Side-chain requirements of a minibinder against Paracoccus acylphosphatase

The site on acylphosphatase from Paracoccus posed a problem of mixed chemistry. Its helices, a loop and neighbouring strands presented aliphatic and aromatic side chains among charged groups and backbone polar atoms, and a binder had to cover the nonpolar surface without leaving polar groups buried and unpaired. All structures and effects described here were predicted, and none came from a binding measurement.

Target sequence: MTASANVAHERFFIQGRVDSDKFPPWIERHARKLGVACHIDRQDRATLEAVLTGPVELLDAMEMACLLGPFQVWVDQIERRPLNSLPEQ

Starting binder, 91 residues: SREIKNLLKKLWDAGFDAADGNAKATVYLPKILKGLYKAFKQSAKEGKSVDEMYKDIADALGVDFDKYKDDRELLEEQIIKRIAEIIKAAQ

In the starting model, binder helix 1 placed K5 against target W74, N6 against F71, K9 along the loop backbone, W12 among W26, H30, A61, M64, A65 and L68, and F16 over H30, K33 and L34. From binder helix 2, V27 met target E57, while P30, L33 and Y37 gathered around target M64. Each trial mutated the best binder so far, termed the template, and was compared with it.

In trial 1, the D13N/F16L variant was built from the template and was predicted to be the weaker binder. F16 had lain across target H30, K33 and L34, which leucine only grazed. Position 13 remained peripheral, and binder K5 and K9 lost hydrogen bonds to the target backbone. Loss of the broad ring was a plausible cause, although the two mutations were not separated.

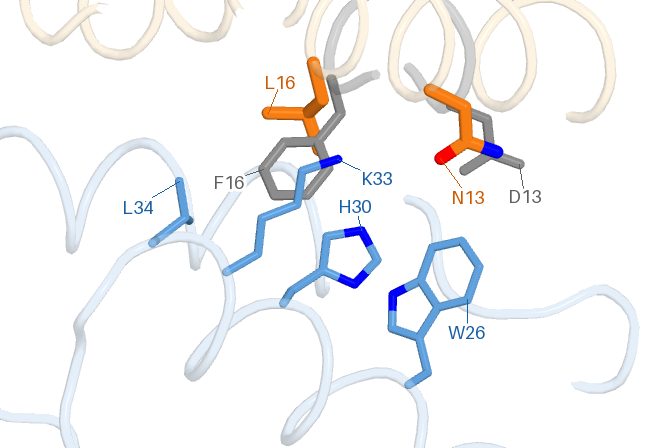
Binder F16L and D13N near target W26, H30, K33 and L34, with old side chains gray, new ones orange and target residues blue. Here and below, any dashes link polar atoms that lie close in one sampled model; the discussion ignores those that don't recur across predictions.

In trial 2, L8V and L33K together produced a large loss in predicted binding. L8 had brushed target L68 and L33 had rested on target M64, but the variant could not be placed reliably on the target. A charge in this nonpolar region may have been costly, though no contacts were available to support that reading.

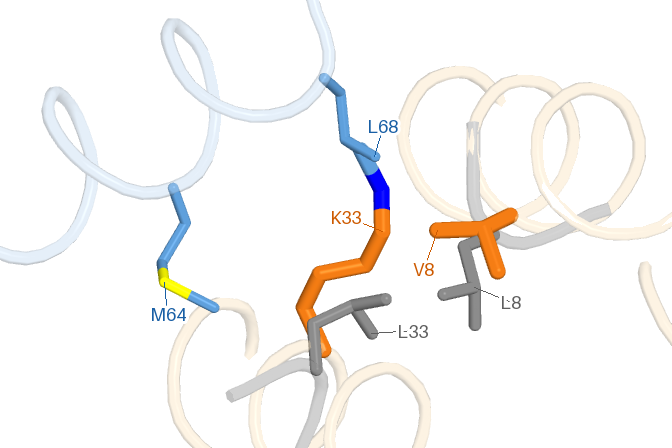
Binder L33K and L8V with target M64 and L68.

In trial 3, L33Y was classified by the computation as strongly affinity-reducing. Tyrosine still lay against target M64, as leucine had, but binder K5 and K9 lost their hydrogen bonds to the backbone of target V75 and V73, respectively. The bulkier ring on helix 2 may have disturbed the seating of helix 1.

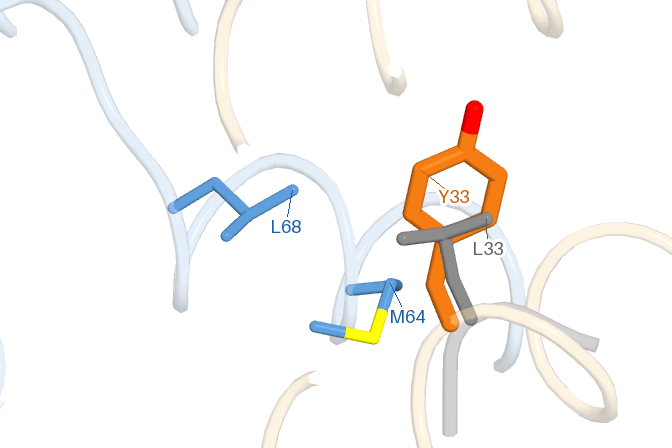
Binder L33Y beside target M64 and L68.

In trial 4, the S1P/L33P variant performed far worse than the template in the prediction. S1 had only skimmed target W74, whereas L33 had leaned on target M64, and no dependable arrangement of the new complex emerged. Proline lacks the amide hydrogen needed within a helix, which made position 33 the likelier, though unproven, source of the loss.

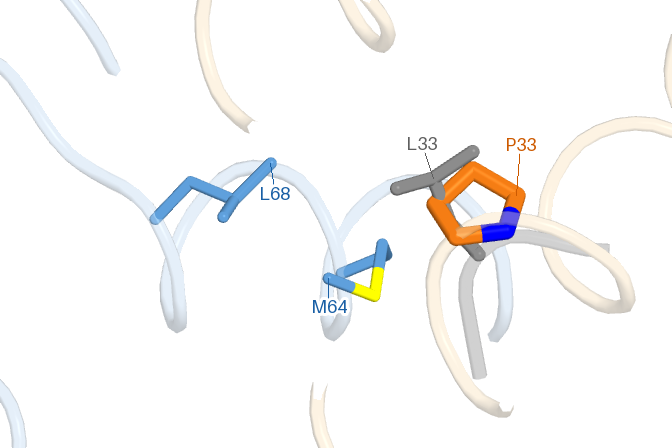
Binder L33P with target M64 and L68.

In trial 5, the W12F mutation greatly loosened modelled binding. Tryptophan had spanned target W26, H30, A61, M64, A65 and L68 and formed a hydrogen bond with H30, while phenylalanine retained only M64. Binder N6 and F16 also lost contact with target F71 and H30, respectively. The site appeared to need the size of the indole, its NH donor, or both.

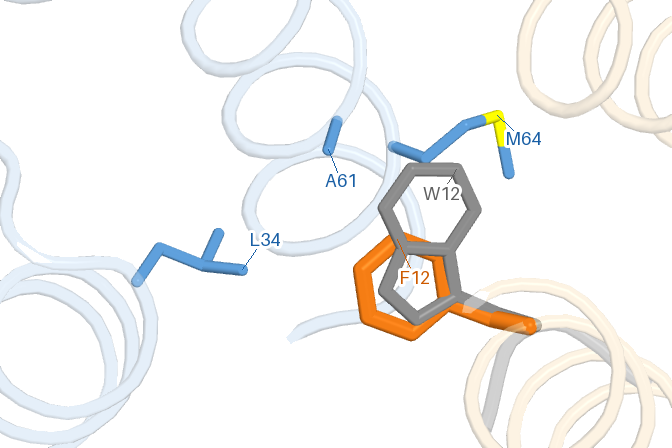
Binder W12F with target L34, A61 and M64, the old binder superimposed on the new pose.

In trial 6, the interface after E73D was predicted to be about as stable as before. Neither acid made a persistent target contact from this position in binder helix 4, so shortening the side chain presumably mattered little. The template was kept.

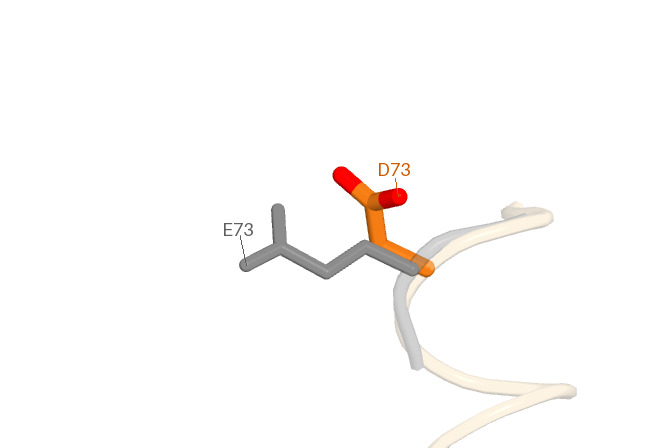
Binder E73D, with no target residue near enough to be drawn.

In trial 7, the A23P variant was predicted to be much the weaker binder. Neither residue engaged the target steadily from this position in helix 2. Binder K5 and K9 nevertheless lost hydrogen bonds to target V75 and V73, although K9 gained one to target G69 and binder K34 paired with target E63. Proline may have acted indirectly by altering the helix backbone.

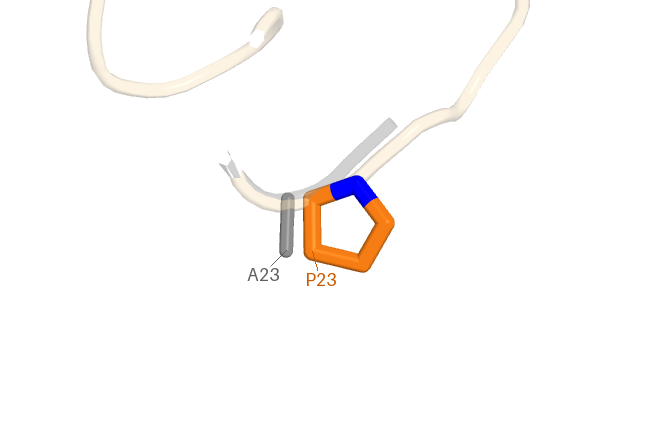
Binder A23P, with no target residue within drawing range.

In trial 8, introducing S1T and K9S produced a large loss in computed binding. K9 had stretched along target L68, G69 and P70 and donated hydrogen bonds to the backbone of L68, P70 and V73. Serine scarcely reached the loop, and position 1 lost its faint contact with target W74. Binder K5 took over those backbone partners but abandoned target V75, suggesting that a neighbouring lysine was a poor substitute for one at position 9.

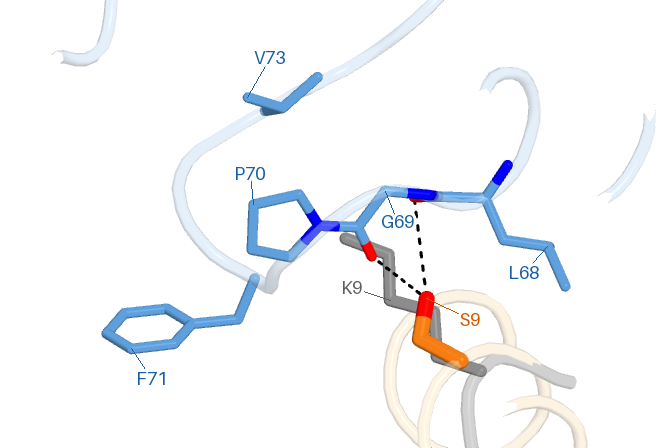
Binder K9S with target L68, G69, P70, F71 and V73.

In trial 9, N6W/F16D was classed as strongly affinity-reducing in the prediction. W6 kept the contact with target F71 and added W74, while D16 exchanged the ring's packing for a salt bridge to target K33. Binder W12, V27 and L33 lost contact with target A61, E57 and M64, respectively. The added contacts apparently could not offset the lost packing.

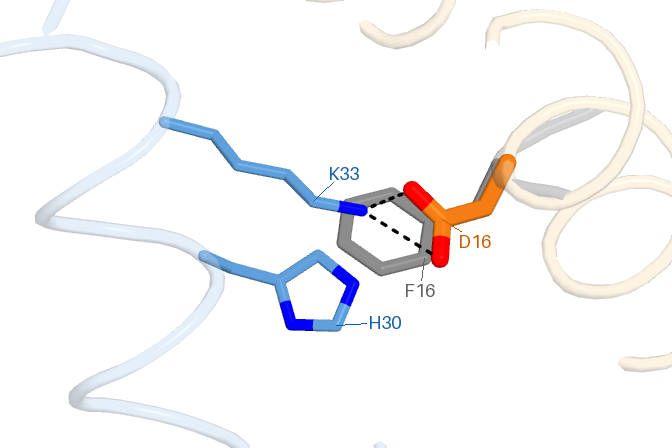
Binder F16D with target H30 and K33, the old binder overlaid on the new pose.

In trial 10, the F16V/K34W variant was predicted to perform far worse than the template. Valine touched target K33 but no longer H30 or L34. Where binder K34 had only grazed target M64, tryptophan covered E63, M64 and L67. Either mutation could have been responsible, although the result again accompanied removal of the ring at position 16.

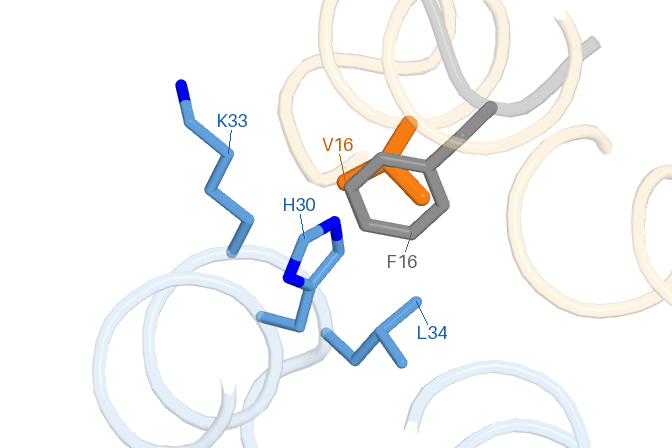
Binder F16V with target H30, K33 and L34.

In trial 11, the D13R and F16N mutations greatly loosened predicted binding. Neither new residue held a lasting target contact, so the light touch on target W26 and the cover over H30, K33 and L34 both disappeared. Binder K5 and K9 also lost some of their original hydrogen bonds. A small polar amide was probably ill suited to the surface that phenylalanine had occupied.

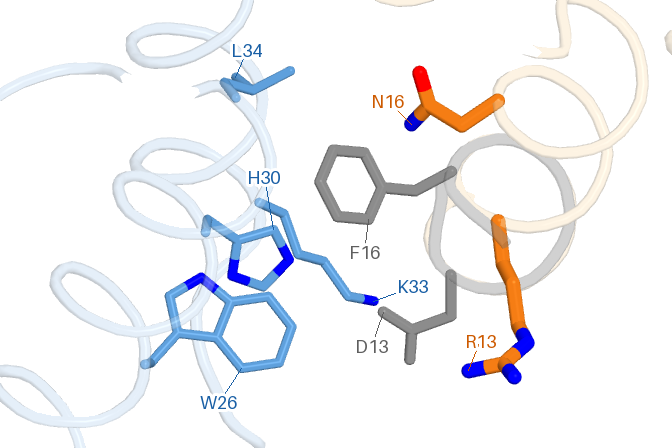
Binder F16N and D13R with target W26, H30, K33 and L34.

In trial 12, the modelled interface after P30I was far less stable. Proline had fitted against target A61 and M64, whereas isoleucine met only A61. Binder F16 lost target H30 and K33, and binder K9 lost its hydrogen bond to target P70. A bulky, branched side chain at this close approach may have wedged the proteins apart.

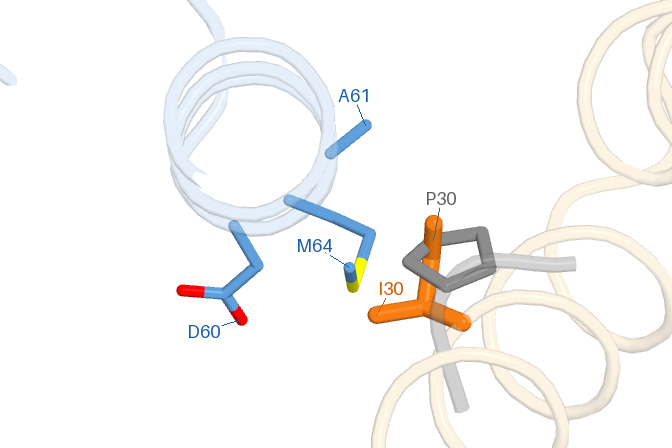
Binder P30I facing target D60, A61 and M64.

In trial 13, the K34R/F40Y variant was predicted to be the stronger binder and became the template. Arginine replaced a marginal contact with target M64 by a salt bridge to target E63, and Y40 just reached target W74, where F40 had made no stable contact. The long reach and broad guanidinium group of arginine plausibly suited the carboxylate, but neither mutation was tested alone.

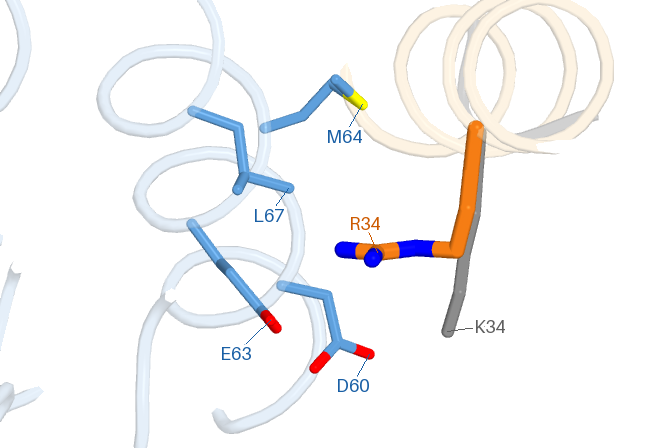
Binder K34R with target D60, E63, M64 and L67.

In trial 14, K5R and R34L produced a loss in predicted binding when introduced into the new template. R5 reproduced the lysine's contacts with target W74 and the V75 backbone. Leucine at 34 rested on target M64 but could not pair with E63, and binder Y37 lost target L68. The missing salt bridge was the more evident explanation.

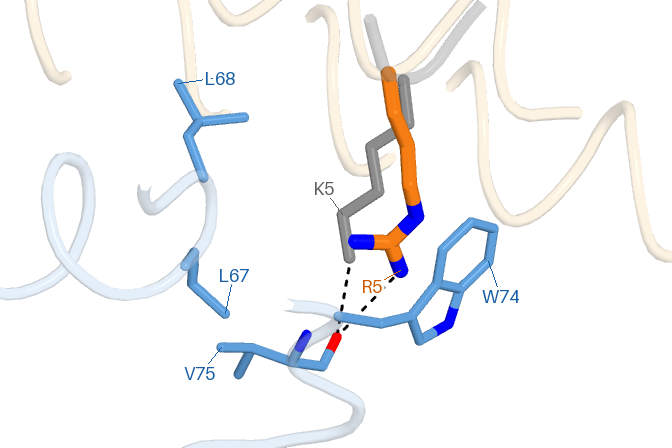
Binder K5R with target L67, L68, W74 and V75.

In trial 15, F16L alone was classified as affinity-reducing by the computation. As in trial 1, leucine made only glancing contact with target H30, K33 and L34, and contacts of binder K5, N6 and K9 were also rearranged or lost. This isolated the effect of position 16 and suggested that hydrophobicity was insufficient without the reach and flat face of the ring.

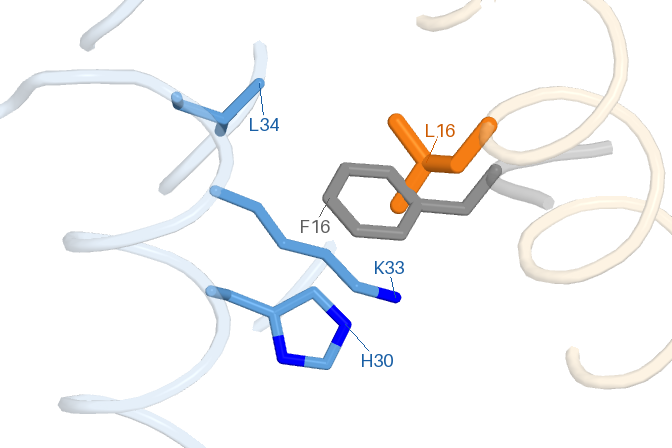
Binder F16L beside target H30, K33 and L34.

In trial 16, the K5I/I83M variant performed better than the template in the prediction, and both mutations were carried forward. I5 stayed against target W74 without the hydrogen bond to V75, and binder L8 settled onto target L68. Position 83, in helix 4, had no regular target contact before or after. Isoleucine may have offered the indole a nonpolar partner that was cheaper to bury, though an internal effect of M83 remained possible.

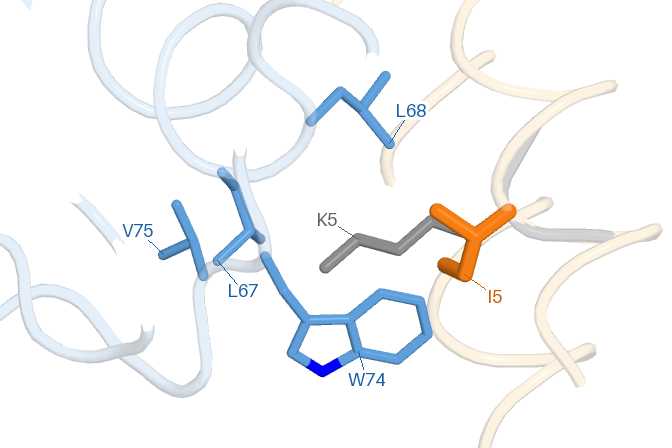
Binder K5I with target L67, L68, W74 and V75.

In trial 17, the P30A mutation tightened predicted binding and entered the template. Alanine kept proline's contacts with target A61 and M64, and binder A23 reached target L58. Binder W12 gained packing against target W26 while losing M64 and L68. Taken with P30I, this suggested a space suited to a small residue, with alanine perhaps also allowing a more regular helix.

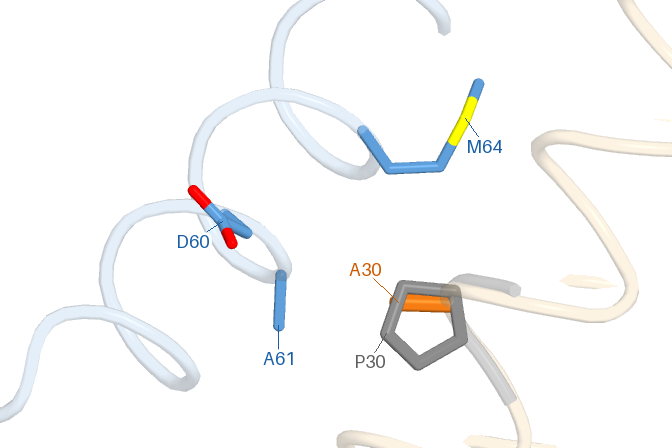
Binder P30A facing target D60, A61 and M64.

In trial 18, the interface after D13W/R34I was predicted to be less stable, and the template was retained. W13 lay against target R29 and H30, where aspartate had only brushed W26 and F71, and binder W12 added target A61, M64 and L68. I34 kept target M64 but forfeited the salt bridge to E63. As in trial 14, losing that pair may have been decisive, although a cost from W13 could not be excluded.

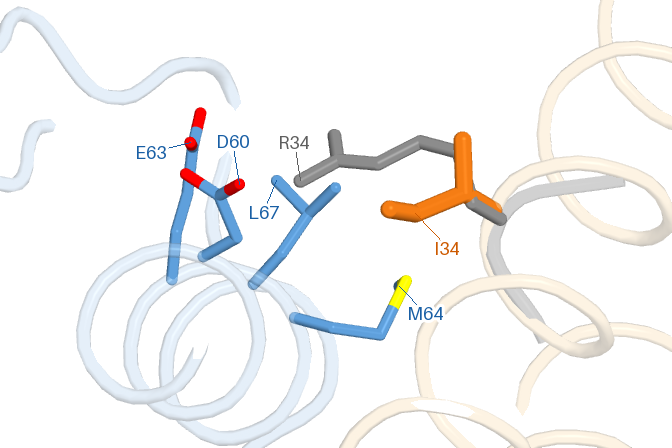
Binder R34I with target D60, E63, M64 and L67.

The best design overall came from trial 17 and carried K5I, P30A, K34R, F40Y and I83M. Its interface was modelled with confidence, and it was predicted to bind far better than the starting design.

Final sequence: SREIINLLKKLWDAGFDAADGNAKATVYLAKILRGLYKAYKQSAKEGKSVDEMYKDIADALGVDFDKYKDDRELLEEQIIKRMAEIIKAAQ

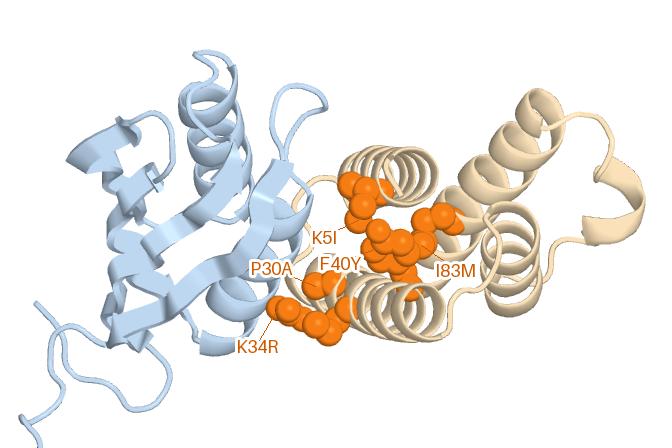
The whole final complex, with the target pale blue, the binder pale orange and side chains that differ from the start shown as orange spheres.

On binder helix 1, the predictions favored tryptophan at 12 to pack against and hydrogen-bond with target H30, and phenylalanine at 16 to cover target H30, K33 and L34. On helix 2, they favored a small residue at 30 opposite target A61 and M64, and leucine at 33 against target M64 and L68. Less directly, because the evidence came from paired mutations, they favored lysine at 9 for the backbone of target L68, P70 and V73, isoleucine at 5 against target W74, and arginine at 34 for target E63. They disfavored smaller side chains at 12 and 16, isoleucine at 30, proline at 23, tyrosine at 33, and probably lysine or proline at 33 and nonpolar residues at 34. New contacts from tryptophan at 6, 13 or 34 gave no net predicted gain in variants that also gave up F16 or R34.